A nanobody on a helix, a loop and a strand: recognition of an Mrr-domain protein

The surface covered here is a mixed one. A helix offers small and polar side chains, a loop beside it exposes much of its backbone, and a strand adds an oily patch, with charged groups scattered around the rim. It belongs to a bacterial restriction endonuclease type IV Mrr domain-containing protein; enzymes of this type cut modified DNA. The binder is a nanobody, a single antibody domain that reaches its target mainly through three variable loops, the CDRs, held on a framework. Everything said below about structure or binding is computed, and none of it has been measured.

Target sequence: MGKFAEYQLATDFRSRKRFPLSVYFNGLPDTDIANTPLNIIEVKQRVKFQRQDGKEMEIDVMALSDDNRVVLVEVKKRNERVGITVVKDFLEKCNTYATMFADKKIMPAFLSTGGFTEEALLFCEDKEIGTAEKIEYFV
Starting nanobody: QVQLQESGGGLVQAGGSLRLSCAASGSISSLMWWTWYRQAPGKQREWVATMWPDGKIQYASSVEGRFTLSRDNAKNTVYLQMNSLKPEDTAVYYCNLRDNTEGYWGQGTQVTVSS

Predicted structure:
């Protein structure tokens, strides 16, 4: 269970009818965008983009809804807790994506099987990043 | 909820300067960032510069060293100082203010650089 968390999440996104993102992630803001059930029409994994500085960035899971919402997910599969630096780097990727695709509504989410430091969780809550440590309770 | 007003565009000869302004009305959250885009006729919209929420600024390589993005927090206004203007800088310049989920656009201001 959870050995291929990225694959499981992507598979669930592909097969699930209309669901709120809170099925998978905690700490989402109480907004219409976050609370409205998603109807996912496309899921991509390990998607690469070229930034303006010529460097490449990669999004682990990207799920496109039929209403211009895009769920961007970072997946870490290690025992170690994810710290604030890693979450900040993820947020920078999400913000860069939003600037490249100005018409999209971005829903950032972070799945870490090793969990998060307290500092990282507070940062995620403050920056409206959904968090999860496992996906076995997603229905 | 947020409205943006651009100003400062116009006609200028190559080598000249212009300063664009983008003033925001309404509530601006600490999550939001400012971006200038431009669009020439028949071309796709092009990213010009972004000021991130932490104040870090990035420029497109085509304008770096010539354009400077700055901010007046008391006026909720950003400025794009454009120096050493070239005919290829001719475009409608758009201000955008957004976070991950919500974005606001100005109406655009025309910049025309004659040779």
């Amino acid at each position: 269970m959870g050995k291929f968390a990225e694959y499981q999440l992507a598979t669930d996104f592909r097969s699930r009818k209309r669901f709120p993102l809170s099925v998978y992630f905690n700490g989402l803001p109480d907004t219409d965008i976050a609370n409205t059930p998603l109807n996912i029409i496309e899921v991509k994994q390990r998607v690469k983009f070229q930034r303006q500085d010529g460097k490449e960035m990669e999004i682990d899971v990207m799920a496109l809804s039929d209403d211009n919402r895009v769920v961007l997910v970072e997946v870490k599969k290690r025992n170690e807790r994810v710290g604030i630096t890693v979450v900040k780097d993820f947020l920078e990727k999400c913000n860069t994506y939003a600037t490249m695709f100005a018409d999209k509504k971005i829903m950032p989410a972070f799945l870490s099987t090793g969990g998060f430091t307290e500092e990282a969780l507070l940062f995620c809550e403050d920056k409206e990043i959904g968090t999860a440590e496992k996906i076995e309770y997603f229905v | 909820q947020v409205q943006l007003q651009e100003s400062g565009g116009g006609l200028v000869q190559a080598g000249g300067s212009l300063r664009l302004s983008c003033a925001a009305s309404g509530s601006i959250s600490s999550l939001m960032w400012w971006t200038w885009y431009r669009q020439a006729p028949g071309k796709q919209r092009e990213w010009v510069a972004t000021m991130w929420p932490d104040g870090k600024i990035q420029y497109a390589s085509s304008v770096e060293g010539r354009f400077t993005l700055s901010r007046d927090n008391a006026k909720n206004t950003v400025y794009l100082q454009m120096n050493s203007l070239k005919p290829e800088d001719t475009a409608v310049y758009y201000c955008n203010l957004r976070d991950n989920t919500e974005g606001y656009w100005g109406q655009g201001t025309q910049v025309t650089v004659s040779s």

Numbering simply counts along each chain. In the starting model, CDR1 places Trp33 against the target's helix, packing on Asn95 and Ala98 and hydrogen bonding to Thr99, while Leu31 sits on Lys127 and Glu128. From CDR2, Trp52 packs on Asn95 and Lys56 forms a salt bridge with Glu92. In CDR3, Arg98 reaches the target's loop, Asn100 pairs backbone to backbone with Ile106 on the strand, and Thr101 rests on Ile33. The framework helps too: Tyr37 hydrogen bonds to the backbone of Thr99, Trp47 packs on Gln52 and Trp105 on Ala102.

Step one makes the replacement W52S in CDR2. It is predicted to bind much more weakly than the running best, here still the starting design, which is kept. Trp52 lies against the target's Asn95; with Ser52 the model finds no dependable placement, so there are no new contacts to read. Size is the likely reason, since Ser cannot fill the space of an indole ring.

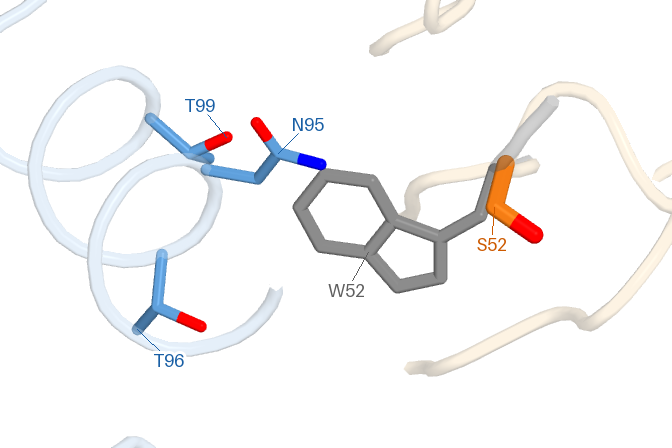
W52S, with the old side chain gray, the new one orange and the target's Asn95, Thr96 and Thr99 blue. The close-ups each come from a single predicted structure, whose polar contacts are dashed; the description keeps to bonds found in a majority of the models.

Step two combines R98E + T101A + E102L, all in CDR3. The set is predicted to be very harmful, and the running best stands. Arg98 had hydrogen bonded through its side chain to the backbone of the target's Ala98, Ala102 and Lys104, Thr101 had packed on Ile33, and Glu102 had only grazed Ile33. None of the new side chains is placed reliably. Reversing the charge at position 98 is a likely contributor, but the three changes cannot be separated.

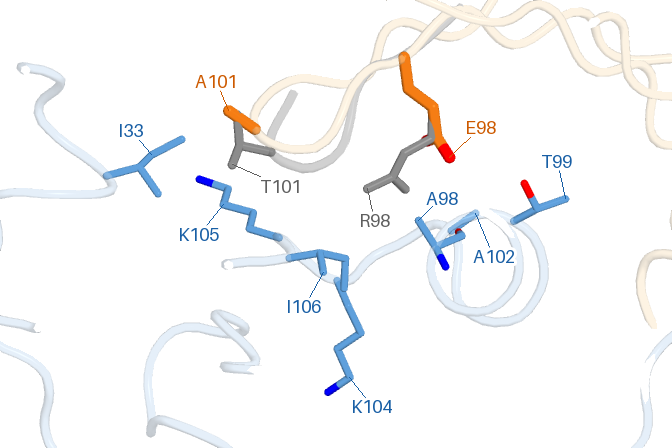
R98E and T101A beside the target's Ile33, Ala98, Ala102, Lys104 and Ile106.

Step three brings together W33L + T50K + N100E, one replacement in each CDR. Binding is predicted to be far weaker than the running best's, so nothing is carried forward. Lost from view are Trp33's contacts with the target's Asn95, Ala98 and Thr99, Thr50's light touch on Thr99, and Asn100's packing and backbone pairing with Ile106. The variant's own arrangement is unresolved. Glu100 would put a charge beside the nonpolar Ile106, which may be part of the trouble.

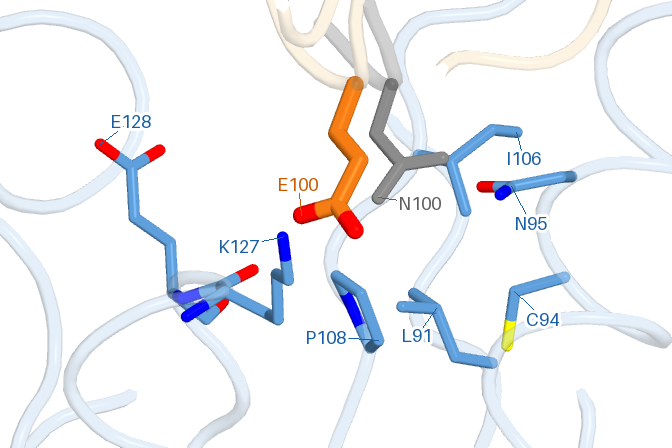
N100E near the target's Leu91, Cys94, Asn95, Ile106 and Pro108.

Step four tests R98T alone. It is predicted to bind much more weakly, and the running best does not change. Here the loss can be assigned to one position: Arg98, with its side-chain hydrogen bonds to the backbone of the target's Ala98, Ala102 and Lys104. Thr98 is probably too short to reach across the same stretch, though the model gives no trustworthy picture of what it does instead.

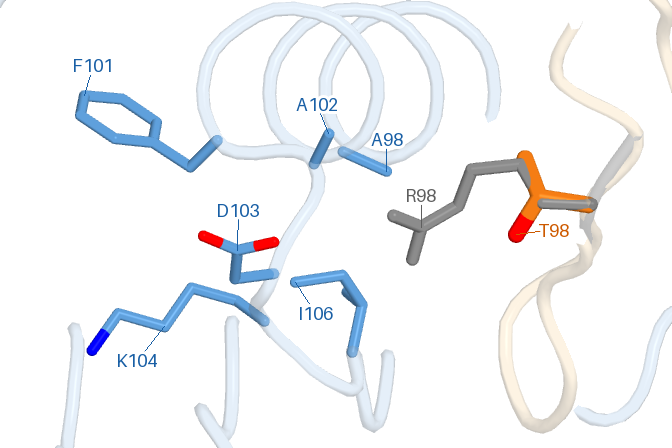
R98T beside the target's Ala98, Phe101, Ala102, Asp103 and Lys104.

Step five joins W33S + R98Q + T101D. This set is predicted to be strongly harmful, and the running best remains in place. It disturbs Trp33 on the target's helix, Arg98 on the loop and Thr101 on Ile33 all at once, and the modelled complex does not hold together well enough to show replacements for those contacts. Gln98 is polar but lacks Arg's positive charge and length, a plausible weakness; the shares of Ser33 and Asp101 remain unknown.

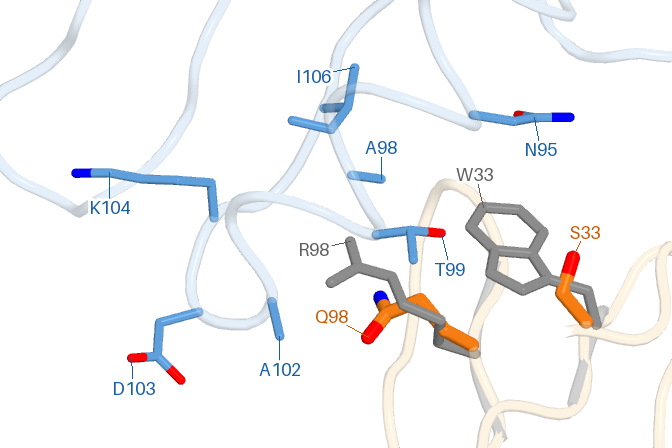
W33S and R98Q near the target's Asn95, Ala98, Thr99, Ala102 and Lys104.

Step six makes W33L + T35Q + N100W. Compared with the running best, the variant is predicted to bind far more weakly and is dropped. Trp33 and Asn100 had made the contacts already described with the target's helix and strand, while Thr35 had merely brushed Thr99. No settled interface replaces them. Trp100 is much larger than Asn and might crowd its site, but with Leu33 present the result does not show whether Trp is at fault.

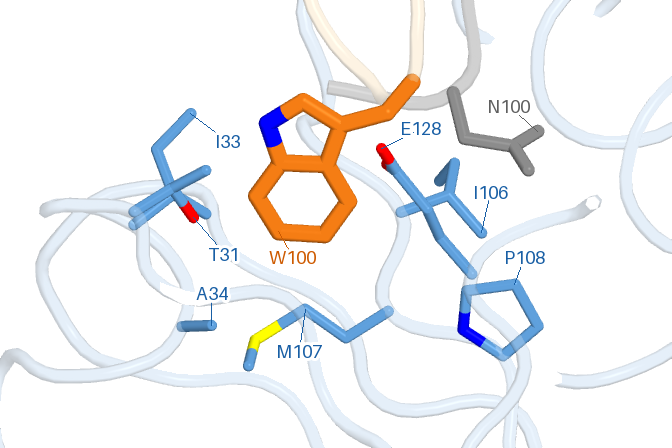
N100W near the target's Ile33, Ala34, Ile106, Pro108 and Glu128.

Step seven takes W33L by itself. It is predicted to be very harmful, so the running best keeps Trp33. That residue packs on the target's Asn95 and Ala98 and hydrogen bonds to Thr99; Leu33 yields no reliable binding arrangement. Leu is greasy but not aromatic, and losing the flat ring is a reasonable explanation. This single change would be enough to account for the losses in steps three and six, whatever its companions did.

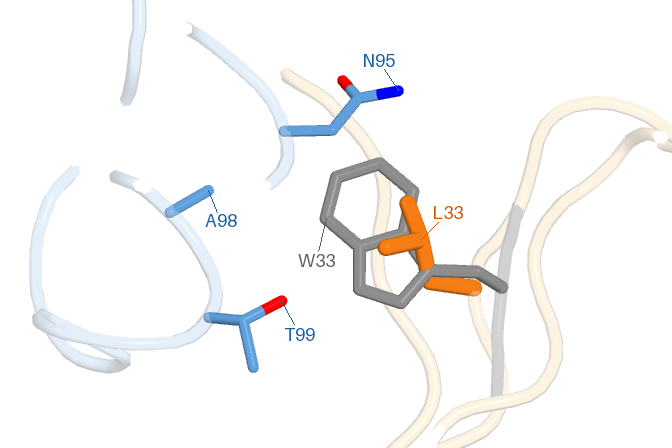
W33L against the target's Asn95, Ala98 and Thr99.

Step eight combines L31F + T35D + R98Q. The outcome is a large predicted loss of binding, and the running best is retained. Leu31 had packed on the target's Lys127 and Glu128, Thr35 had lightly touched Thr99, and Arg98 had gripped the loop backbone. Their successors cannot be located with any confidence. The loss of Arg98's positive charge is again a suspect, though Phe31 and Asp35 changed alongside it.

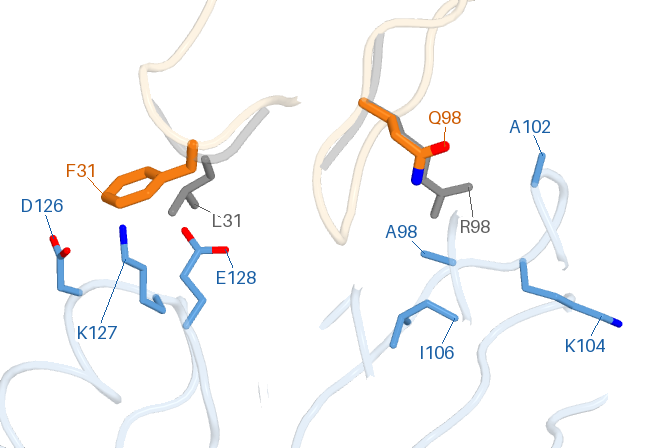
L31F and R98Q near the target's Ala98, Ala102, Lys104, Lys127 and Glu128.

Step nine introduces W33F + K56D + N100F. It is predicted to bind more tightly, and all three replacements enter the running best. Phe33 touches the target's Ala98 and Thr99 only lightly, and Asp56 gives up the salt bridge with Glu92. Phe100, by contrast, packs on Leu91, Cys94, Asn95, Ala98, Ile106 and Pro108 while keeping the backbone pairing with Ile106, and Arg98 adds a hydrogen bond to the backbone of Phe101. An aromatic ring suits this largely nonpolar patch, which probably helps, but the gain belongs to the set.

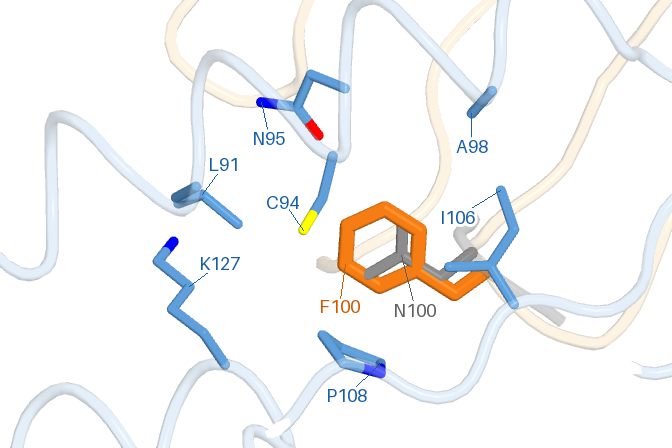
N100F among the target's Leu91, Cys94, Asn95, Ala98, Ile106 and Pro108.

Step ten tries Q58E in CDR2. It is predicted to bind more weakly than the new running best, which therefore keeps Gln58. Neither Gln58 nor Glu58 holds a steady contact with the target, so the contacts do not account for the result. One possibility is charge: Glu58 adds a second acid to a loop that already carries Asp56.

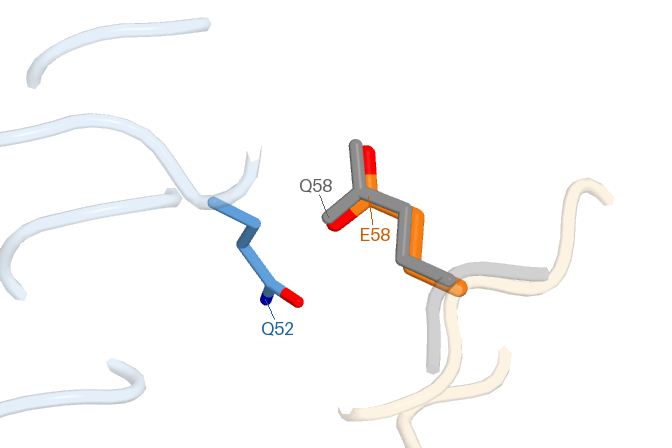
Q58E, with the target's Gln52 nearby.

Step eleven changes D99S in CDR3. It is predicted to be helpful, and Ser99 joins the running best. Neither Asp99 nor Ser99 makes a steady contact with the target. The replacement removes a negative charge from the loop between Arg98 and Phe100, but nothing in the interface shows why that should improve binding, and the cause is best left open.

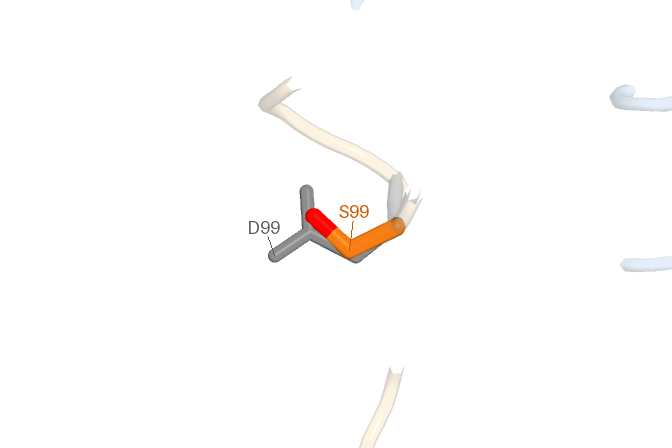
D99S, where no target residue lies close enough to be drawn.

Step twelve makes L31K + D56K + Q58E, the middle change restoring the starting residue. The set is predicted to bind more tightly than the running best and is carried forward. Lys31 hydrogen bonds through its side chain to the backbone of the target's Asp126 and packs on Glu128. Glu58 forms salt bridges with Arg51 and Lys55, despite lying near the like-charged Glu92; Lys56 has no steady contact. Nearby, Tyr37 gains packing on Thr99 and Glu46 on Gln52, while Trp47 shifts from Gln52 to Arg51. Better charge matching is a fair inference. Glu58 was predicted to be harmful in step ten, so its value appears to depend on its surroundings.

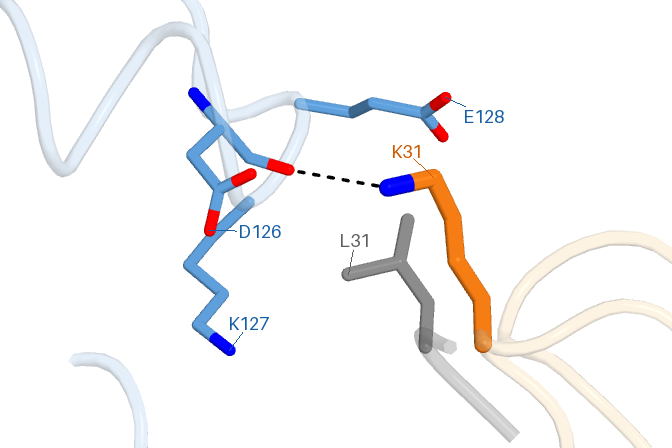
L31K beside the target's Asp126, Lys127 and Glu128.

Step thirteen combines F33L + E58V + T101R. It is predicted to be very harmful, and the running best is unchanged. This time the complex is resolved. Arg101 packs on the target's Pro29 and Ile33 and gains a salt bridge with Glu128, and Lys56 pairs with Glu92. Against that, Val58 loses the salt bridges with Arg51 and Lys55, Leu33 packs on Asn95 instead of Ala98, and the framework contacts gained in step twelve disappear. The missing aromatic ring at position 33 is a plausible cause, given step seven, but it is not isolated here.

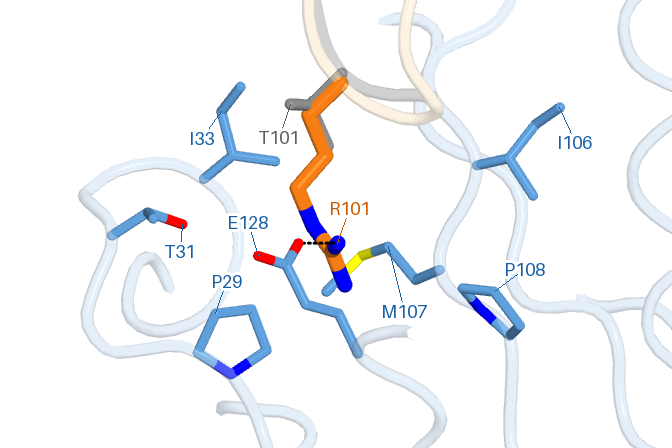
T101R near the target's Pro29, Ile33, Ile106, Pro108 and Glu128.

Step fourteen makes W52Y + R98H + T101E. Predicted binding falls a long way below that of the running best, which is kept. In that design Trp52 packs on the target's Asn95 and Thr99, Arg98 hydrogen bonds to the backbone of Phe101, Ala102 and Lys104, and Thr101 rests on Ile33. The variant shows no stable counterpart to any of these. His98 is shorter than Arg and may fail to span the loop, but Tyr52 and Glu101 could share the blame.

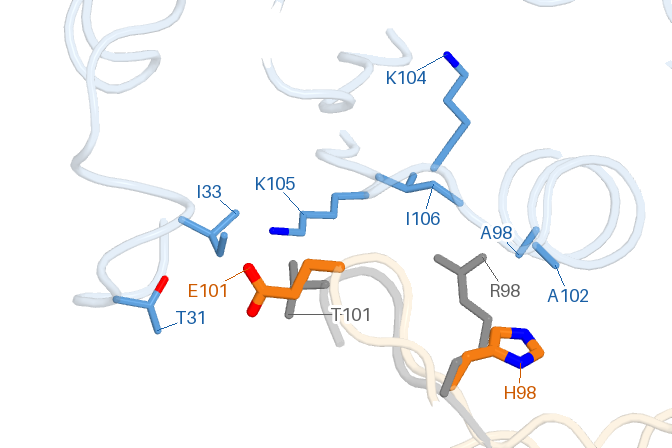
R98H and T101E near the target's Ile33, Ala98, Ala102, Lys104 and Ile106.

Step fifteen joins K31R + W52Q + F100E. The combination is predicted to bind much more weakly, leaving the running best as it was. It alters Lys31 beside the target's Asp126 and Glu128, Trp52 on Asn95 and Thr99, and Phe100 in its nonpolar patch, and the model cannot say where the new side chains go. A charged Glu100 among Leu91, Ile106 and Pro108 is the likeliest problem, though not a proven one.

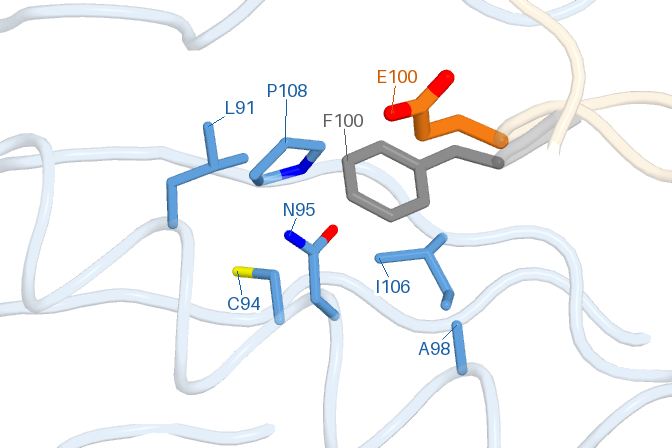
F100E among the target's Leu91, Cys94, Ala98, Ile106 and Pro108.

Step sixteen makes K31N + K56E + E58H. It is predicted to bind more weakly, and the running best holds. Asn31 only skims the target's Asp126 and Lys127, Glu56 finds no steady partner, and His58 keeps a hydrogen bond to Arg51 but not the salt bridges. Phe33 and Thr50 gain some packing on the helix, while Trp47 moves back to Gln52 and loses its backbone hydrogen bond there. Weaker charge pairing at positions 31 and 58 fits the decline.

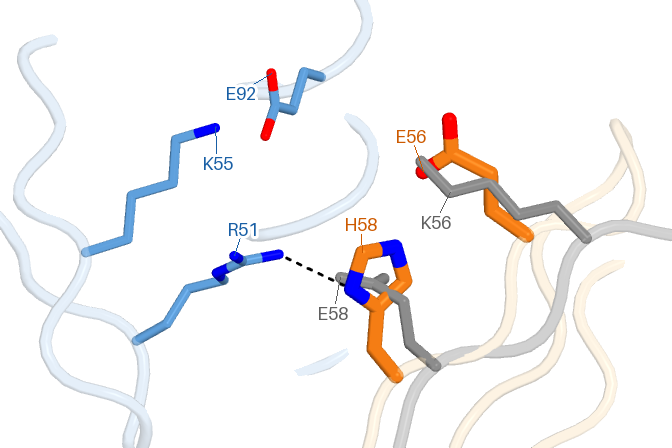
K56E and E58H beside the target's Arg51, Lys55 and Glu92.

Step seventeen combines F33R + F100K + T101I. It is predicted to be severely harmful, so the running best is not replaced. Phe33 had packed on the target's Ala98, Phe100 on the patch from Leu91 to Pro108, and Thr101 on Ile33; the new set gives no interface that can be trusted. Placing positive charge where aromatic rings had met nonpolar groups is a likely reason, with Ile101's part unresolved.

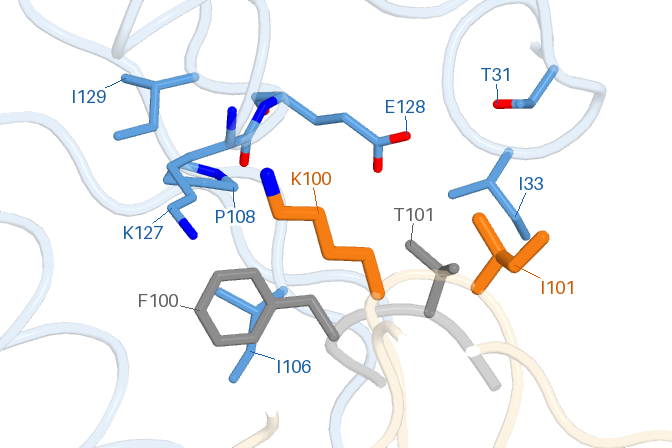
F100K and T101I near the target's Ile33, Ile106, Pro108, Lys127 and Glu128.

The overall best is therefore the design reached at step twelve. It differs from the start by L31K + W33F + Q58E + D99S + N100F, and is predicted to bind far more tightly, through an interface modelled with confidence.

Final nanobody: QVQLQESGGGLVQAGGSLRLSCAASGSISSKMFWTWYRQAPGKQREWVATMWPDGKIEYASSVEGRFTLSRDNAKNTVYLQMNSLKPEDTAVYYCNLRSFTEGYWGQGTQVTVSS

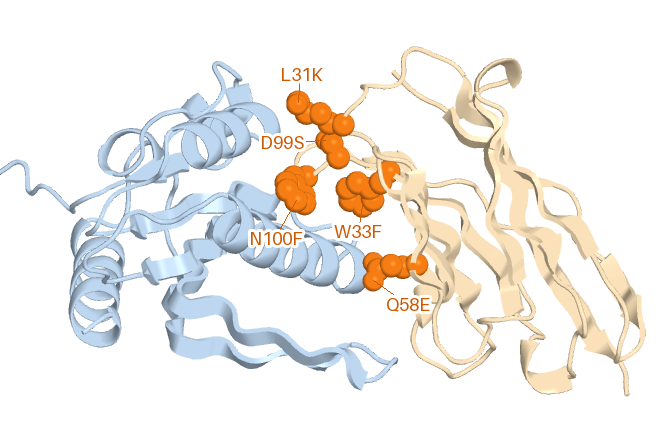
The whole final complex, with the target pale blue, the binder pale orange and the side chains that differ from the start shown as orange spheres.

What this target wants from a binder, as far as the predictions favor anything, is a few well-matched side chains. Position 98 should stay Arg, long and positive, to hydrogen bond with the backbone of the target's loop: Thr alone was predicted to be very harmful, and Glu, Gln and His all appeared in failing sets. Position 52 favors the broad ring of Trp against Asn95 and Thr99; Ser alone failed, as did sets containing Tyr or Gln. Position 33 calls for an aromatic residue, Trp or Phe, and not Leu. Position 100 favors Phe in the nonpolar patch around Leu91, Ile106 and Pro108. Glu and Lys there came only in failing sets, and Trp was never tested apart from a harmful partner.

At the rim, charge matters. Lys31 suits the neighborhood of Asp126 and Glu128, and Glu58 suits Arg51 and Lys55, but both were favored only as part of a set, and Glu58 was unfavorable when Asp56 was beside it. Position 56 itself gives no clear rule. Ser99 is favored for reasons the contacts do not reveal. Thr101 is best left on Ile33, since every set that changed it failed, though no test isolates it. The things to avoid are charges pushed into the nonpolar patch, small or non-aromatic side chains where a ring meets the helix, and any trade of Arg98 for something shorter or uncharged.